Designing a minibinder against a lipocalin-like domain-containing protein from Bacteroidota

Target sequence: MKLKHIILFATLLLLISCNLKSPGVPKEKLNYVGRWESLSMKLVITKDGSVEYERVEAGTSKSANAPLQKFEGDNFVIGALGINTTFVVSKPPHEENGIWKMTVDGEELQRTMQ

Starting binder sequence: QLYFIEYIYRRPKNGKFTEEEIERIRREAEAELAAAEDPDNVYLHFFYYNGPDDPYIKVAYYFPPN

This is the structural model for those sequences.
């Protein structure tokens, strides 16, 4: 009796902490991994699904350090516990003359060597 | 490692937020927290400064580790 309740409670705690974890970047999306910059935006995506983000536009700013939850087509979602934000990717990672680029929320980013 | 999502709103030209704007942004943030999957483990930090030089509103959601 008591052991079954302890095992169930521990299992529930593990399920709760999975909401703060990322499944990582899937193999077909590995080109998203890296540091991406423009004059107004910085975006860092790691293979294990950690996302750091900053953008300043028209006097407002948005920043985040949050787990990558999923891709929706070319778009991706970061956040936890149902508080999420979606990055709209109109041009996914691609190479132009040796420079990797993508367009996120209307901002053209270049991947940097860091 | 501390996860968060943060928004900062500023008034670069006109200087001030109205009380109605401040309350609307607060209510929207509180509603998002209330609709979260686990609101007891998300902390909302709402802060504003409506002074003369650089008024701002900060809305931040923190996801503390276990």
């Amino acid at each position: 009796m008591k052991l079954k309740h302890i095992i169930l409670f521990a299992t529930l705690l593990l399920l709760i902490s999975c909401n703060l974890k990322s499944p990582g970047v899937p193999k077909e999306k590995l080109n998203y991994v890296g540091r991406w910059e423009s004059l107004s935006m910085k975006l860092v995506i790691t293979k294990d699904g950690s996302v750091e983000y900053e953008r300043v536009e028209a006097g407002t700013s948005k920043s985040a350090n949050a787990p990558l939850q999923k891709f929706e087509g070319d778009n991706f979602v970061i956040g936890a516990l149902g508080i999420n934000t979606t990055f709209v990717v109109s041009k996914p990672p691609h190479e132009e003359n040796g420079i990797w680029k993508m367009t996120v929320d209307g901002e053209e980013l270049q991947r940097t060597m860091q | 490692q501390l996860y968060f999502i943060e928004y900062i709103y500023r008034r670069p030209k006109n200087g001030k937020f109205t009380e109605e704007e401040i309350e609307r942004i607060r209510r929207e943030a509180e509603a998002e927290l209330a609709a979260a999957e686990d609101p007891d483990n998300v902390y909302l930090h709402f802060f504003y400064y409506n002074g003369p030089d650089d008024p701002y509103i900060k809305v931040a959601y923190y996801f503390p580790p276990n």

The 66-residue binder lays its first strand along target Gly59 to Pro67, pairing backbone to backbone. Beside this strand, binder Ile5, the loop around Glu37, and Tyr61 and Phe63 on the third strand gather around a hydrophobic target patch formed by Ala80, Leu81 and Ile83. All structures and binding effects here are computed, not measured. Each variant changes the parent, meaning the best design so far, and every change is in the binder.

1. Q: Binder Phe4 lies against target Ser63, Ala64 and Asn65, and pairs with the Asn65 backbone. What does Phe4Tyr do? A: It is predicted to stabilize the complex, and the variant becomes the parent. Tyr4 keeps the same contacts, while binder Arg10 stops leaning on target Gly59 and binder Glu32 leaves target Ile83. The added hydroxyl may suit this fairly polar surface, but the contacts do not explain the gain.

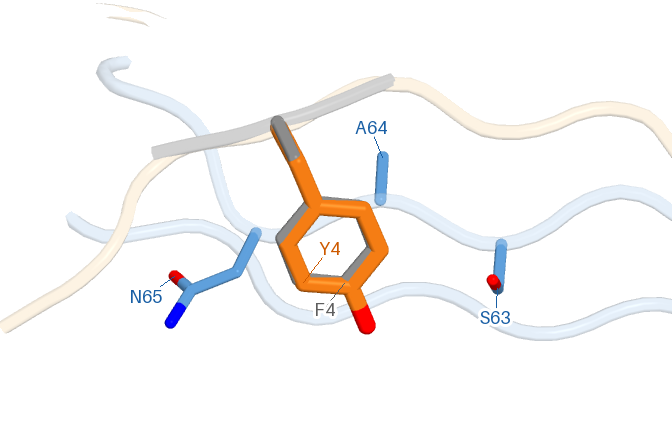
Phe4Tyr beside target Ser63, Ala64 and Asn65, with the old side chain gray, the new one orange and target residues blue. The close-ups each come from a single predicted structure, whose polar contacts are dashed; the text goes by what most predictions agree on, which may be fewer bonds.

2. Q: At the far end of the first strand, binder Arg10 makes a backbone hydrogen bond with target Gly59. How does Arg10Phe fare? A: Computed binding goes down sharply, and the model cannot place the binder reliably. Phenylalanine could make the same backbone bond, so the cause may be the swap of a flexible, charged side chain for a hydrophobic ring.

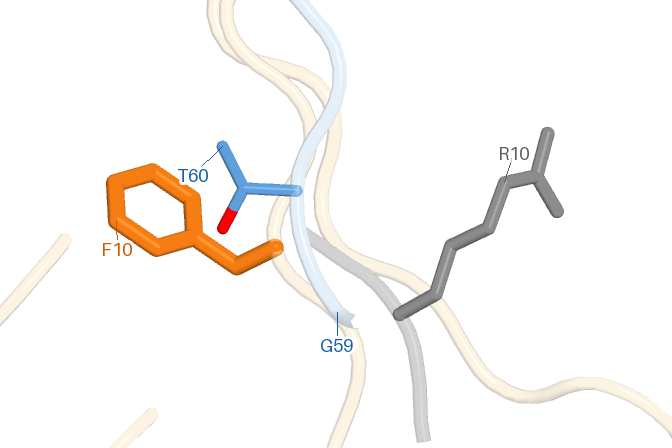
Arg10Phe near target Gly59 and Thr60, laid onto the parent's pose.

3. Q: What follows from Tyr61Glu, where the binder's ring rests on target Ile83? A: The variant is far less likely to bind, by the model, and finds no dependable pose. A carboxylate is probably a poor cover for isoleucine, and losing the ring may also weaken the binder's own core.

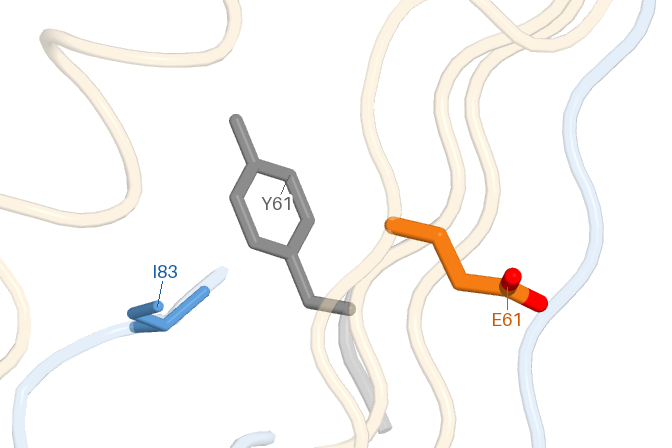
Tyr61Glu and target Ile83, laid onto the parent's pose.

4. Q: Binder Tyr7 sits against target Lys62. What is the effect of Tyr7Glu? A: The variant scores above the parent in predicted binding and replaces it. Glu7 touches target Thr60 as well as Lys62, and binder Glu32 returns to target Ile83. A negative charge plausibly suits the neighboring lysine, although no salt bridge appears.

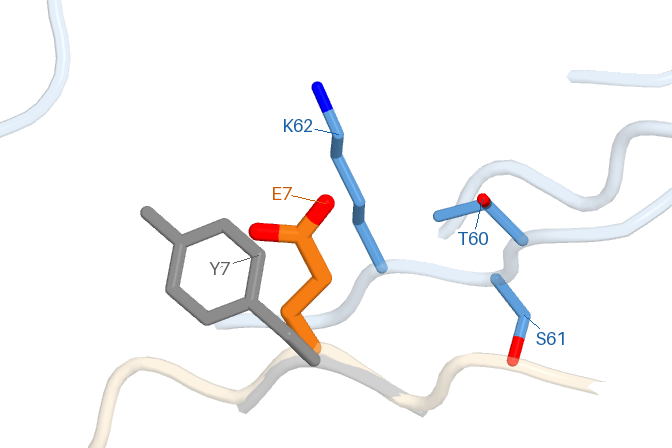
Tyr7Glu beside target Thr60, Ser61 and Lys62.

5. Q: Binder Tyr4 covers target Ser63 to Asn65, and binder Phe63 covers target Ala80 and Ile83. What happens with Tyr4Lys and Phe63Ser together? A: The pair is predicted to destabilize the complex greatly, leaving the binder's position uncertain. Removing rings from both parts of the site probably costs too much packing, but this variant cannot say which loss matters more.

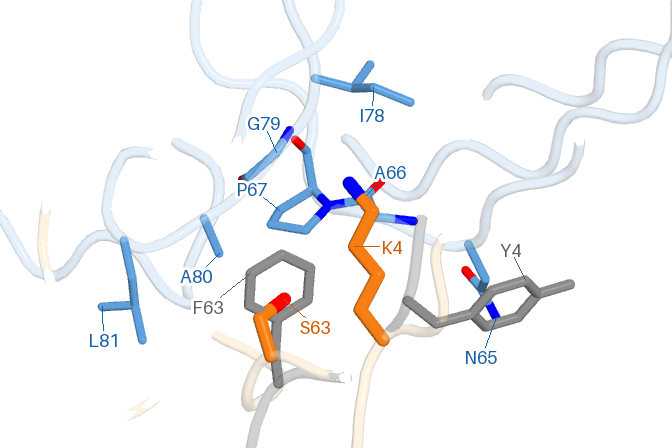
Tyr4Lys and Phe63Ser, laid onto the parent's pose, with target Asn65 to Pro67 and Ile78 to Leu81.

6. Q: Binder Ile8 pairs with the backbone of target Ser61, while binder Glu37 pairs with that of target Leu81 and touches Leu81 and Gly82. What about Ile8Arg with Glu37Asp? A: Computed binding holds about level, so the parent stays. Both backbone bonds survive, and Asp37 adds a hydrogen bond to the target Gly82 backbone. Elsewhere, binder Glu6 loses its side-chain bond to target Ser63, and binder Glu32 leaves target Ile83. These positions may contribute mostly through their backbones.

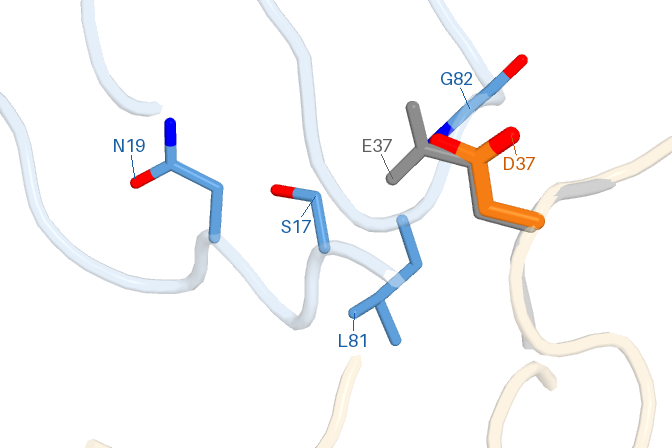
Glu37Asp with target Ser17, Asn19, Leu81 and Gly82.

7. Q: Suppose Glu37Asp is combined with Arg10Phe, altering the binder residues that meet target Leu81 and Gly82 and target Gly59, respectively? A: This variant scores far below the parent in the prediction. The binder docks differently, with Phe10 against target Lys62 instead of bonded to Gly59. Asp37 still holds target Leu81 and bonds to the Gly82 backbone. Arg10Phe is the likely cause, since it is just as clearly disfavored alone.

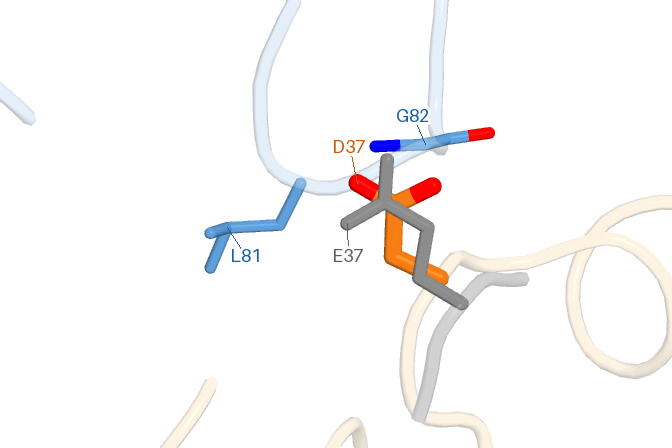
Glu37Asp near target Leu81 and Gly82, with the parent laid onto the new pose.

8. Q: Binder Arg11, in the loop after the first strand, has no lasting contact with the target. Does Arg11Leu matter? A: Predicted binding is essentially unchanged, and the change is not kept. Leu11 also stays clear of the target, which probably explains why losing this charge makes so little difference.

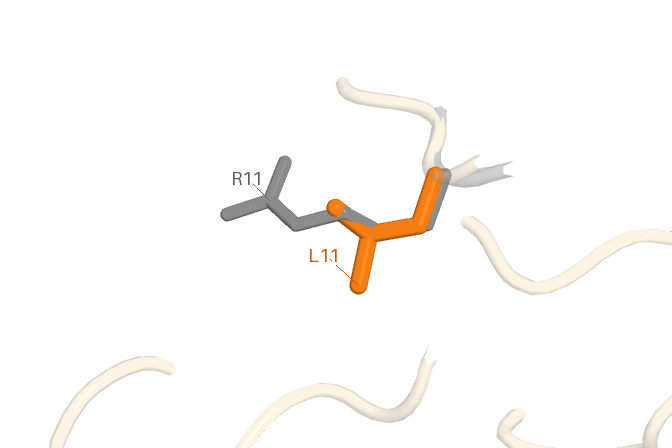
Arg11Leu, with no target residue near enough to be drawn.

9. Q: How does Arg10Phe alone, at the backbone bond to target Gly59, behave in the parent that carries Glu7? A: Computed binding again falls steeply, and no trustworthy pose emerges. The glutamate further along the strand apparently cannot make up for the change.

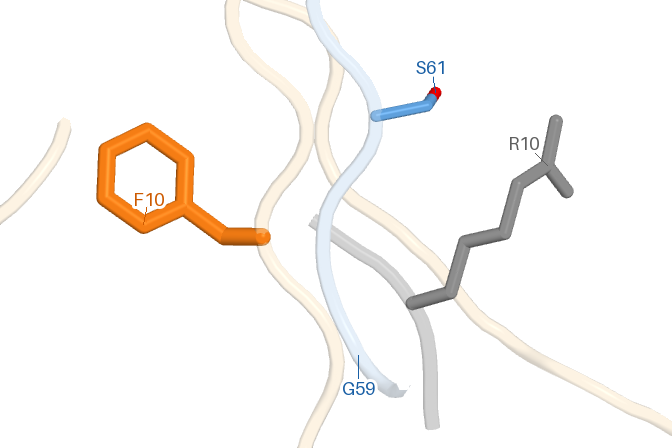
Arg10Phe near target Gly59 and Ser61, laid onto the parent's pose.

10. Q: Glu37Ala trims the binder side chain beside target Leu81 and Gly82. What is the result? A: The variant is about as likely to bind as the parent, by the model, and is set aside. Ala37 loses touch with target Gly82 but keeps its packing and backbone bond with Leu81, and binder Asp38 gains a backbone bond to Leu81 too. This loop seems to grip mainly through its main chain.

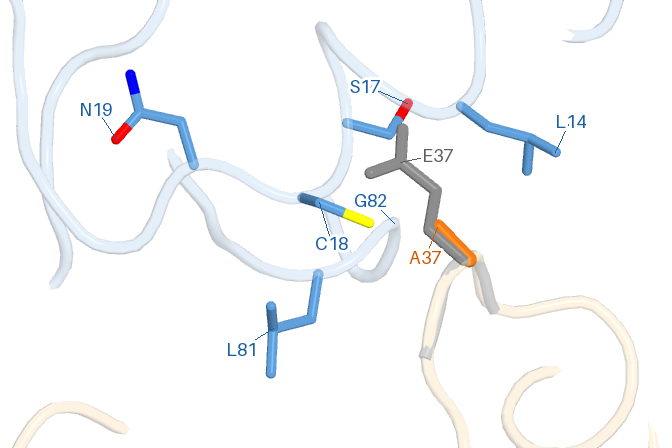
Glu37Ala with target Leu14, Ser17, Cys18, Asn19, Leu81 and Gly82.

11. Q: What does Tyr4Gln do where the binder's ring lies over target Ser63, Ala64 and Asn65? A: It is predicted to destabilize the complex severely. Gln4 keeps the backbone bond to target Asn65 but none of the packing, and binder Pro64 loses contact with target Leu20 and Leu81. Strand pairing alone seems insufficient here, as a broad ring covers this shallow surface in a way glutamine does not.

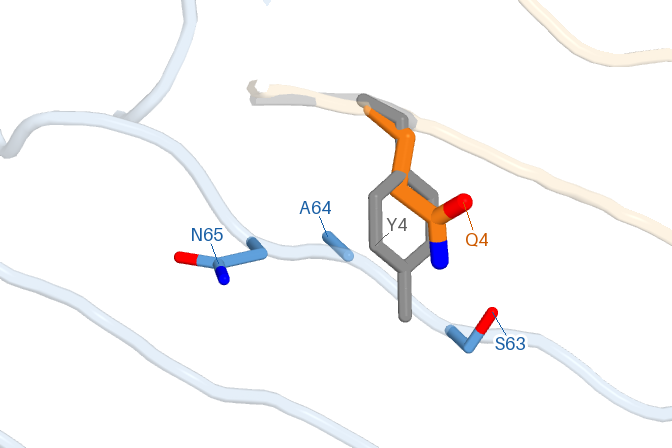
Tyr4Gln beside target Ser63, Ala64 and Asn65.

12. Q: Binder Glu6 hydrogen-bonds to target Ser63 through both backbone and side chain. How does the shorter acid of Glu6Asp compare? A: Computed binding goes down. Asp6 retains those bonds, adds one to the Ser63 backbone and packs against that residue, yet binder Pro64 comes away from target Leu20 and Leu81. The local contacts do not account for the drop, though aspartate's weaker preference for strands might.

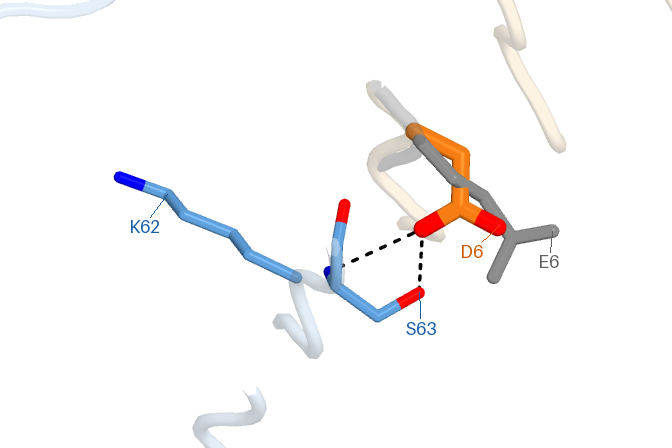
Glu6Asp beside target Lys62 and Ser63.

13. Q: Binder Phe63 rests on target Ala80 and Ile83. What comes of Phe63Glu? A: By the model, the variant is much less likely to bind. Glu63 leaves the patch for a salt bridge with target Lys21, and the pose shifts. Binder Glu6 now pairs with target Asn65, binder Ile5 reaches target Ala66 and Gly79, and binder Tyr3 and Tyr4 lose some of their contacts. The salt bridge apparently cannot repay the lost hydrophobic packing and displaced strand.

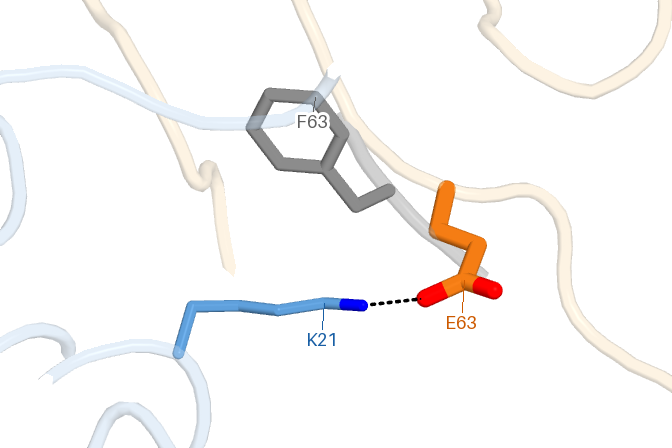
Phe63Glu and target Lys21, with the parent laid onto the new pose.

14. Q: Binder Tyr3 touches target Asn65, Ala66 and Pro67, and binder Tyr4 touches target Ser63 to Asn65. What do Tyr3Leu and Tyr4Phe do together? A: Computed binding goes up, making this the new parent. Leu3 keeps target Asn65 and Pro67, and Phe4 preserves the tyrosine's contacts. Binder Gln1 and Leu2 now engage target Asn65, and binder Asn66 bonds to the target Leu20 backbone, though binder Pro64 leaves target Leu81. The smaller leucine may let the chain ends settle closer, but neither change is tested alone in this parent.

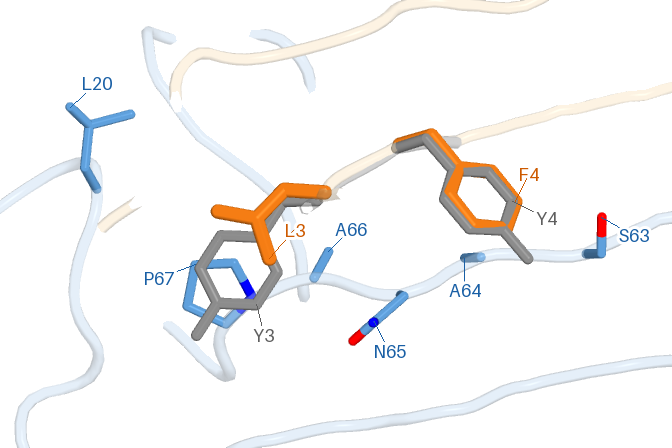
Tyr3Leu and Tyr4Phe with target Leu20 and Ser63 to Pro67.

15. Q: In this parent, binder Arg10 both bonds to and leans on target Gly59. What does Arg10Phe do now? A: The model scores it far below the parent. The binder takes another pose, with Phe10 on target Thr60 and Lys62. The ring may favor a surface further along the target strand, pulling the binder from its alignment.

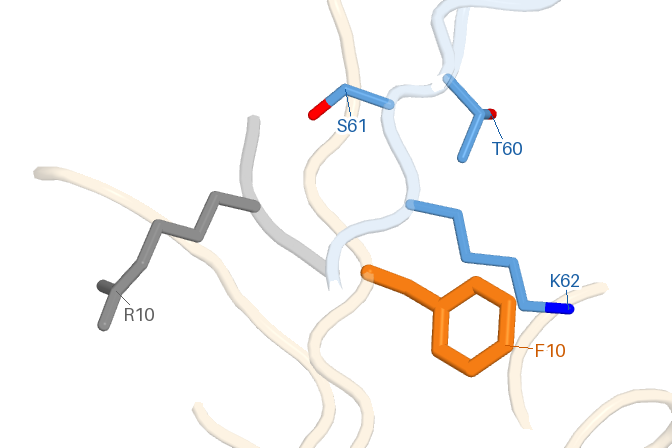
Arg10Phe near target Thr60, Ser61 and Lys62, with the parent laid onto the new pose.

16. Q: Binder Leu3 packs against target Asn65 and Pro67, while binder Tyr9 only grazes target Gly59 and Thr60. How do Leu3Pro and Tyr9Pro fare together? A: A large destabilization of the complex is predicted. Pro3 only brushes target Asn65 and Ala66, and Pro9 only brushes Thr60 and Ser61. Binder Gln1 and Leu2 let go of target Asn65, while binder Ile5 gains target Ala66, Ile78 and Thr85. Proline lacks a backbone NH and fits strands poorly, so either change could distort the pairing.

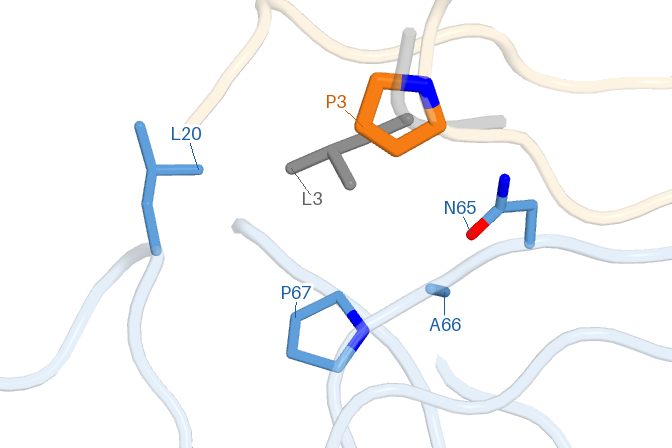
Leu3Pro with target Leu20, Asn65, Ala66 and Pro67.

17. Q: Binder Glu37 now hydrogen-bonds to target Asn19, besides holding Leu81 and Gly82. What does Glu37Asp do by itself? A: Computed binding barely moves, and the parent is retained. Asp37 trades the bond to target Asn19 for one to the Gly82 backbone and keeps the rest, which looks like an even exchange.

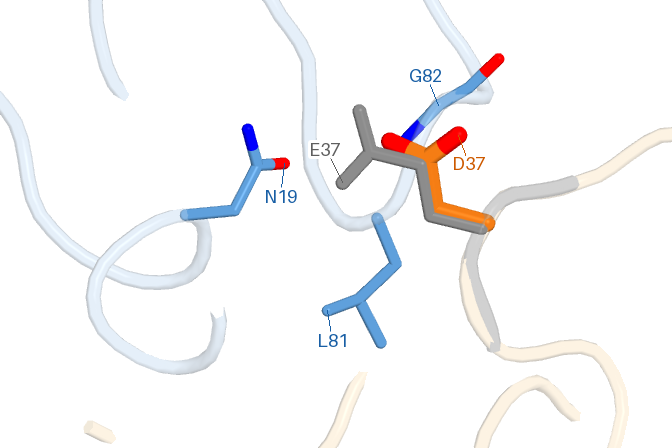
Glu37Asp with target Asn19, Leu81 and Gly82.

The best design overall is variant 14, which scores far above the start in predicted binding and has a confidently modelled interface. It carries Tyr3Leu and Tyr7Glu, with position 4 back at phenylalanine.

Final binder sequence: QLLFIEEIYRRPKNGKFTEEEIERIRREAEAELAAAEDPDNVYLHFFYYNGPDDPYIKVAYYFPPN

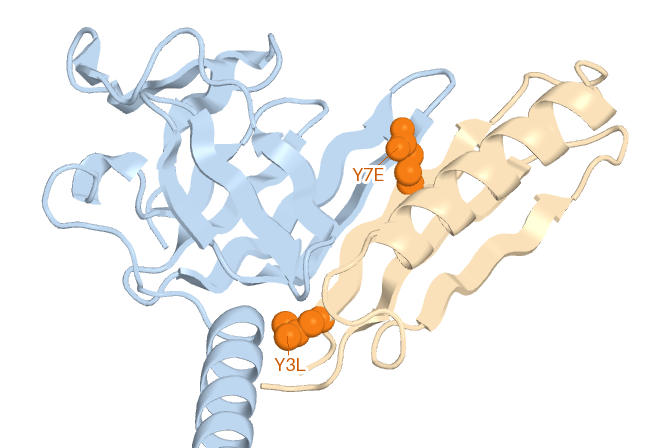
The final complex, with the target pale blue, the binder pale orange and side chains that differ from the start as orange spheres.

The predictions favor a binder strand that pairs with target Gly59, Ser61, Ser63 and Asn65 through binder positions 10, 8, 6 and 4. Along it, they prefer an aromatic ring at 4, glutamate over aspartate at 6, glutamate over tyrosine at 7 near target Lys62, and arginine over phenylalanine at 10. Leucine at 3, alongside Phe4, suits target Pro67.

Around target Ala80, Leu81 and Ile83, they favor hydrophobic cover, notably from binder Tyr61 and Phe63. Binder position 37 keeps its backbone bond to target Leu81 with glutamate, aspartate or alanine, and position 11 accepts leucine. By these predictions, a design should avoid acids at 61 or 63, glutamine at 4, phenylalanine at 10 and the pair of prolines in the first strand.